# Minibinder edits against a penicillin-binding C-terminal domain

The target is a penicillin-binding C-terminal domain-containing protein from the Bacteroidota/Chlorobiota group.

Target sequence: MAPGVAALTAPPDTLRSSATTGTPLIRALPAQLNNKPVSRYVLLEAPALSGVAGRSFAWIPEGTTPGTHDVRFRAQHPNAEPDTLVLRIELTS

Starting binder: DEEEEEGEDDEDEEQVLNIAAIFASLFSKLIRRLGKRGSKEARKKVRKKLKKNIKAMVKQAKEFGLSEKQKKKLEKMGEKVIKELAR

Predicted structure:
């Protein structure tokens, strides 16, 4: 028996997506986060020409340099404190 | 009018409307920044890119499991945006 079986970290709050310059990215965000339903997402940090409504995210990466771009969201729960979600986008040309 | 599987479509229909609202807002910002200042060549580029983005959006909406009715609604919204840009 390994005493080093510590509590596992919470499920990862980082999602990954791929996008290509010149093409919009549309991503459905999780309906649940940390075993709690999400009523909506709010942008905290996001690139230009991006937006969120409800649980949907869209980005038009016009004039954006290829590479890694992180989008941070606040996930609102009906009866709990908000959580943070990160969407890590790998933008290629 | 709910004898069909419309109950499950509520979430998908909401997603379509949310995506369309996001794109309408983003396209308005893009038009404002490129509108009257742009050269003939720049405006042509913007129109081409908007057409591409609308087509890509409709194609990606297929991955959301949208009905034919929802796809037609999305296409009509895209055509409206393109018409406003051409004015």
């Amino acid at each position: 028996m390994a005493p080093g079986v510590a509590a596992l970290t919470a499920p990862p709050d980082t999602l990954r997506s791929s996008a290509t310059t010149g093409t919009p990215l549309i991503r459905a965000l999780p309906a649940q986060l940390n075993n709690k339903p999400v009523s909506r997402y709010v942008l905290l940090e996001a690139p230009a020409l991006s937006g969120v409504a409800g649980r949907s995210f869209a980005w038009i990466p016009e004039g954006t340099t290829p590479g890694t771009h992180d989008v941070r969201f606040r996930a609102q729960h009906p009866n709990a404190e908000p959580d943070t979600l990160v969407l890590r986008i790998e933008l290629t040309s | 009018d709910e004898e069909e599987e419309e109950g499950e479509d509520d979430e998908d229909e909401e997603q379509v409307l949310n995506i369309a609202a996001i794109f309408a807002s983003l396209f308005s910002k893009l038009i404002r920044r490129l509108g009257k200042r742009g050269s003939k060549e720049a405006r042509k580029k913007v129109r081409k890119k908007l057409k591409k983005n609308i087509k890509a959006m409709v194609k990606q909406a297929k991955e959301f499991g949208l009905s034919e009715k929802q796809k037609k609604k999305l296409e009509k919204m895209g055509e409206k945006v393109i018409k406003e840009l051409a004015r």

All structures and changes in binding described here are computed predictions, not measurements.

## Helices 1 and 2 against the target

Design 1 makes the binder edits L26F and F27V, and predicted affinity is lower than for the start. On helix 1, L26 packs against target L49, S50 and I60, and F27 against I60. The variant has no reliable pose. A ring may crowd position 26, or valine may fall short of I60.

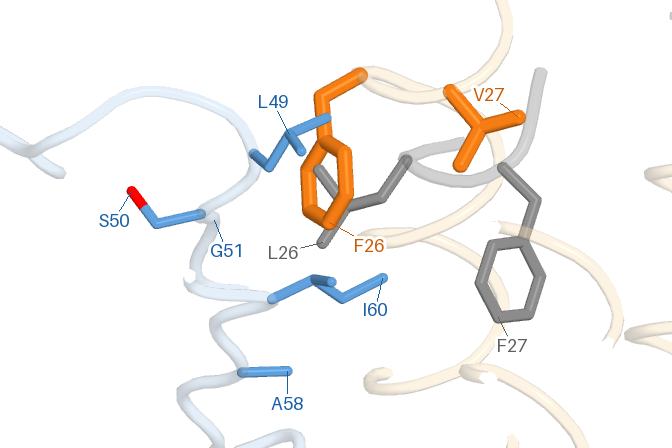
L26F and F27V near target L49, S50 and I60, with old side chains gray, new ones orange and target residues blue. Throughout, dashed lines are the polar contacts of just the one model drawn; the description keeps to bonds found in a majority of the models.

With N18D and N53H, design 2 has higher predicted affinity. Position 18 touches target A53 before and after. On helix 2, H53 keeps the asparagine's contact with target P24 and adds I60, which binder L30 now also meets. The ring may fill this nonpolar patch better, though neither edit is tested alone. Both carry forward in the running best.

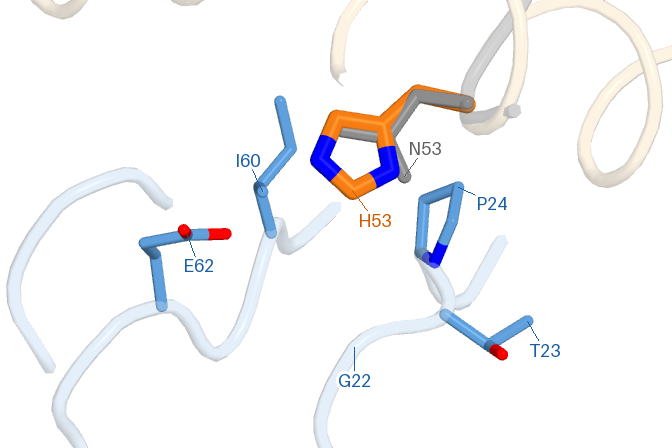
N53H beside target P24 and I60.

Design 3 adds M57R and Q60E to the running best, and predicted affinity is far lower. Binder M57 rests on target I26, while Q60 packs on L25 and I26 and hydrogen-bonds to the backbone of P24 and I26. No dependable pose emerges. Both edits probably suit this spot poorly: arginine brings charge to a hydrophobic contact, and glutamate lacks glutamine's hydrogen-bond donor.

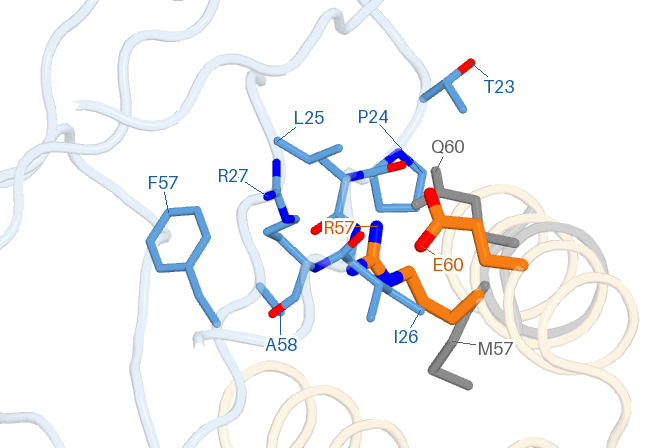
Q60E and M57R laid onto the earlier design's pose, near target P24, L25 and I26.

R33Q and K49D, in design 4, give lower predicted affinity. Binder R33 only grazes target L49, but binder K49 forms a salt bridge with target E62. The variant's placement is uncertain. Aspartate would face a like charge at E62, a plausible cause, although R33Q may contribute.

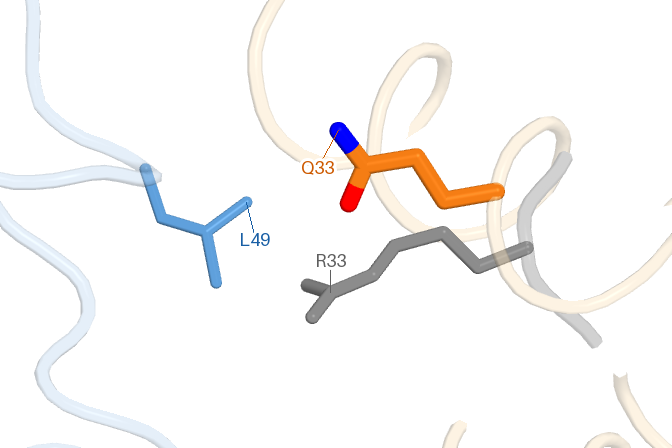
R33Q beside target L49.

Design 5 pairs F23A with Q60F, and its predicted affinity is far lower. Binder F23 covers target I26 and A58, and Q60 bonds to the target backbone. The model cannot place the variant with confidence. Alanine removes most of a hydrophobic side chain and phenylalanine cannot make the amide's hydrogen bonds, so either loss could be responsible.

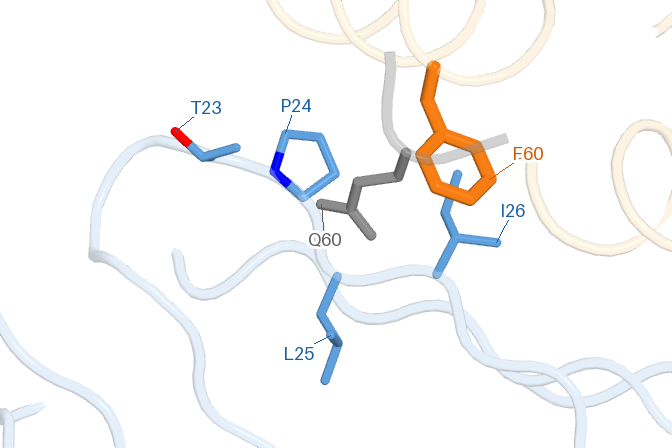
Q60F near target P24, L25 and I26.

For design 6, with D18W and F27M, predicted affinity is far lower. In the running best, D18 lies against target A53 and F27 against I60; the variant finds no trustworthy pose. Tryptophan may be too bulky beside A53, or flexible methionine may replace the ring poorly.

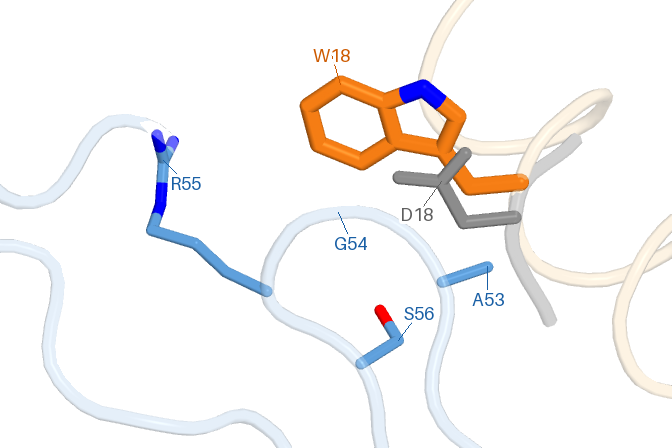
D18W near target A53, G54, R55 and S56.

Design 7 introduces F23Y and Q60Y, with far lower predicted affinity as the result. Its binding mode is unresolved. Tyrosine at 23 would bring a hydroxyl toward nonpolar target I26 and A58, and at 60 it is unlikely to reproduce the backbone hydrogen bonds. Every replacement of Q60 accompanies a large predicted loss, which suggests the amide matters, though a second edit is always present.

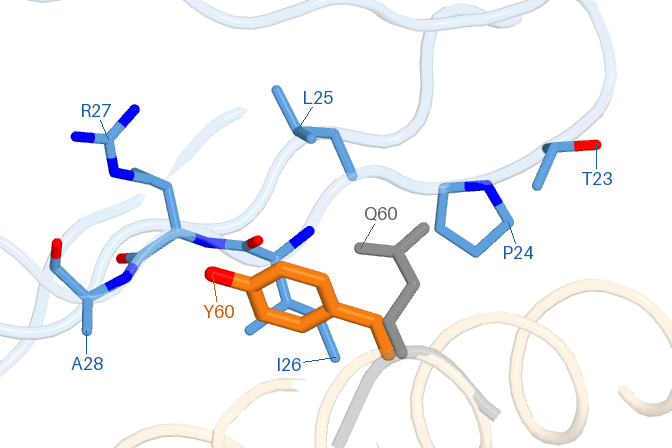
Q60Y laid onto the earlier design's pose, near target P24, L25 and I26.

## The interface rim and the strand from S50 to A53

E11D and K52R leave predicted affinity about the same in design 8. Binder loop position 11 has no steady target contact with either acid, and K52 merely brushes target G22, a contact that arginine does not hold. Both edits keep their charge and seem to disturb little. Design 2 remains the running best.

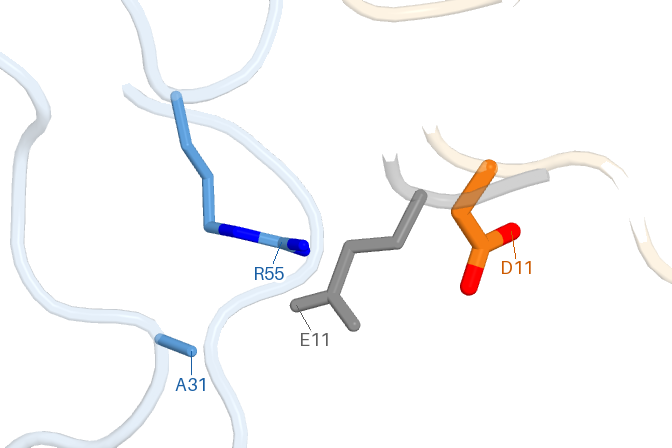
E11D with target A31 and R55.

Design 9 carries K29R and K83D, and predicted affinity is higher. Binder K29 hardly reaches target L49, whereas R29 packs against it and hydrogen-bonds to the backbone of S50. Position 83, on helix 3, stays out of contact. The arginine, with its longer reach and extra donors, is the likelier contributor, but it is not isolated. Both edits join the running best.

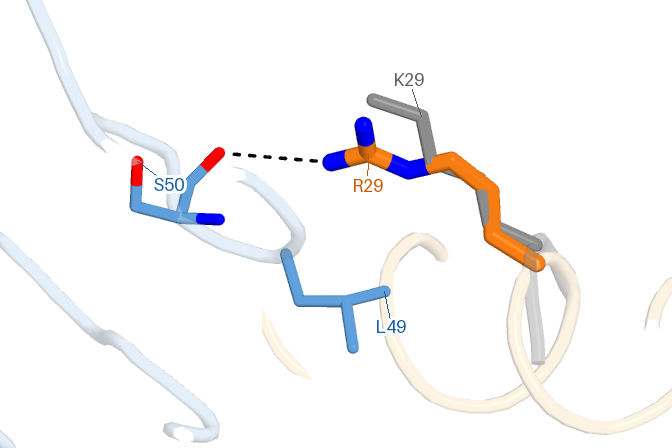
K29R beside target L49 and S50.

In design 10, I22L and E63Q make predicted affinity far higher. Binder L22 contacts the same target residues as isoleucine does: G51, V52, A53, S56, F57 and A58. Position 63 has no steady contact before or after, so the contacts do not explain the gain. Leucine may fit these mostly small residues better or favor the helix, and the removed negative charge may also count. This becomes the running best.

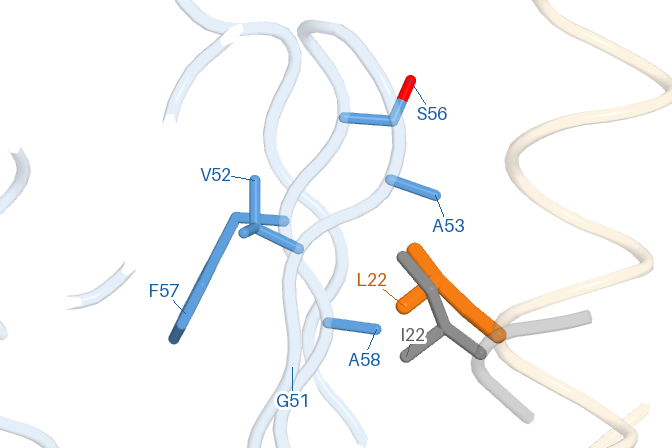
I22L against target G51 to A53 and S56 to A58.

## The binder's periphery

Design 11 tries A42I and K80R, and predicted affinity is lower. Neither position, on helices 2 and 3 respectively, contacts the target steadily in either form. The interface offers no explanation, though a β-branched isoleucine could disturb the binder's own helix packing.

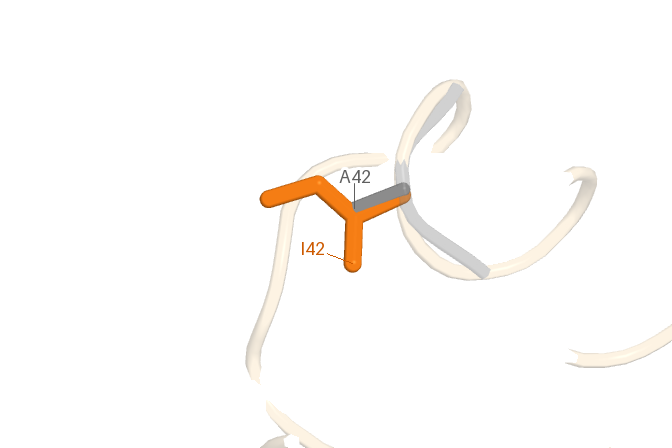
A42I, with no target residue close enough to draw.

R32V and K36A, in design 12, bring no real change in predicted affinity. Both remove positive charges that have no steady target partner. Elsewhere, binder L34 gains contact with target E62 and L22 loses contact with F57, with no evident net effect. The edits are not kept.

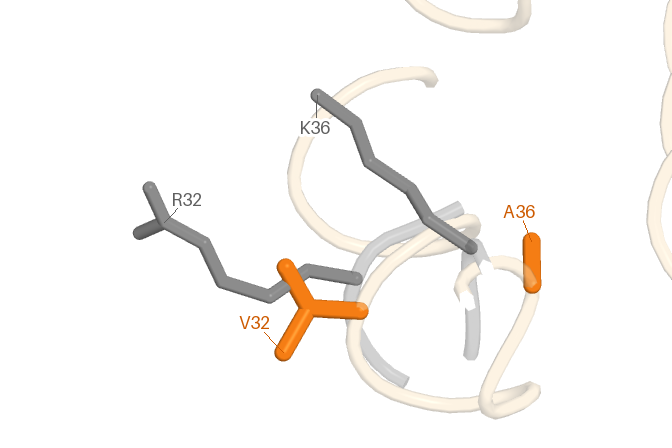
R32V and K36A, with no target residue in range.

With A61S and K69R, predicted affinity holds about level in design 13. Binder position 61 only skims target I26 as alanine or serine, and position 69 on helix 3 stays clear. A small polar group appears tolerated at this edge, but the running best is unchanged.

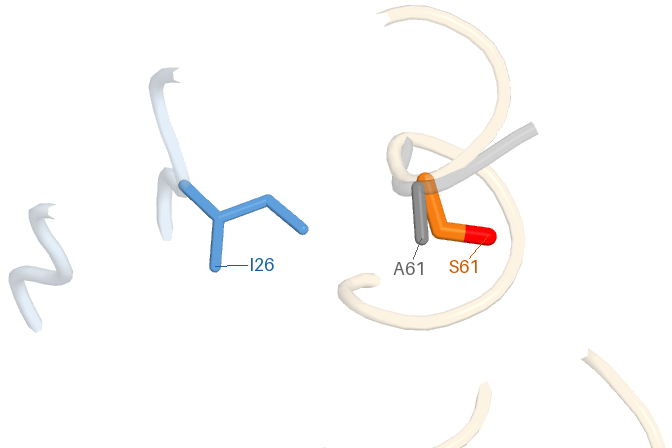
A61S beside target I26.

Design 14 combines K40A and K73R, and predicted affinity is essentially unchanged. These positions on helices 2 and 3 have no lasting target contact before or after, which probably explains the indifference. Neither edit carries forward.

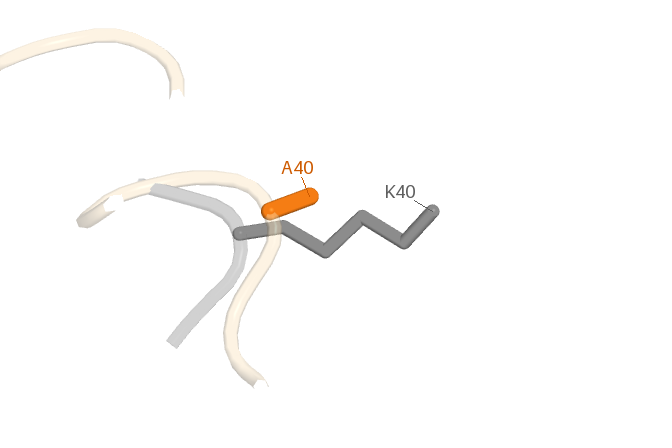
K40A, with no target residue near enough to show.

## The patches at target L49 and I26

L26W and F64V give design 15 far lower predicted affinity. Binder L26 sits among target L49, S50, A58 and I60, while F64 covers I26, R27 and A28. No convincing pose remains. As with L26F, an aromatic side chain may overfill the leucine's site, and valine at 64 would give up much of the ring's packing surface.

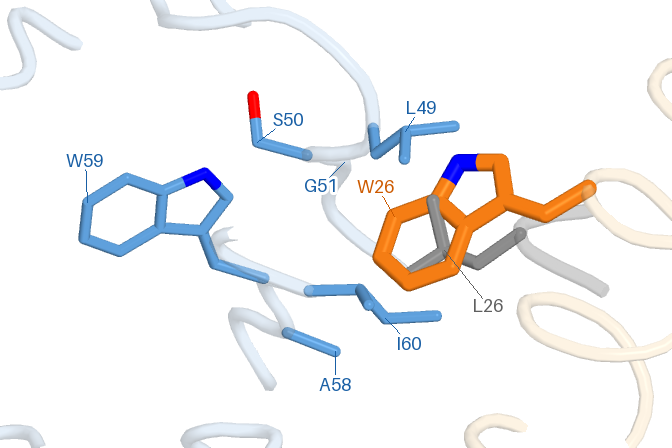
L26W among target L49, S50, A58 and I60.

Design 16 makes R29L and R33Q, and predicted affinity is lower. Binder L29 still packs on target L49 but cannot make arginine's hydrogen bond to the S50 backbone. Q33 only grazes L49, where R33 packs against it. Binder K49 gains packing on target E62, evidently without compensating. Together with designs 4 and 9, this suggests that arginines suit this rim.

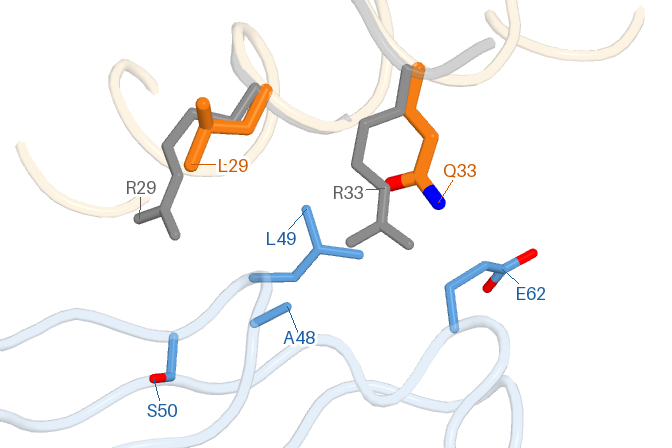
R29L and R33Q near target L49 and S50.

## What the target wants

The overall best is design 10, with far higher predicted affinity than the start and a confidently modelled interface. It carries N18D, I22L, K29R, N53H, E63Q and K83D.

Final binder: DEEEEEGEDDEDEEQVLDIAALFASLFSRLIRRLGKRGSKEARKKVRKKLKKHIKAMVKQAKQFGLSEKQKKKLEKMGEKVIDELAR

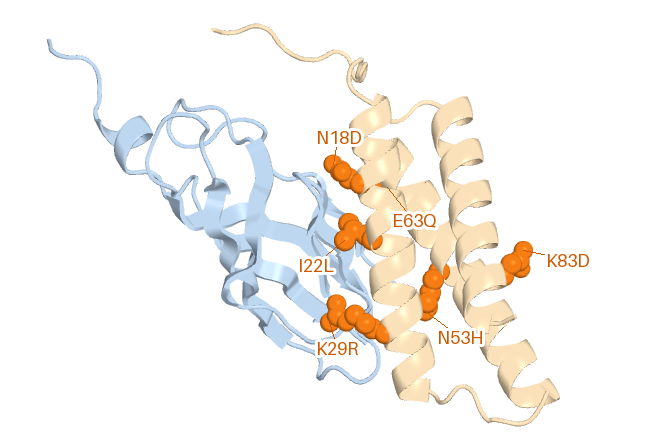
The final complex, target pale blue and binder pale orange, with side chains that differ from the start as orange spheres.

The predictions favor a hydrophobic face on binder helix 1: leucine at 22 over target G51 to A53 and S56 to A58, leucine at 26 between L49 and I60, and F27 and L30 on I60. On helix 2, they favor H53, A56, M57 and F64 along the target stretch from P24 to A28.

Around this core, the favored polar groups are glutamine at 60 and arginine at 29 for bonds to the target backbone, and arginine at 33 against L49. Binder K49 and E11 form modelled salt bridges with target E62 and R55.

Since edits come in pairs, the cautions are inferences. The predictions disfavor aromatics at 26, tryptophan at 18, charge at 57, an acid at 49, isoleucine at 42, and replacing F23, F27, Q60 or F64.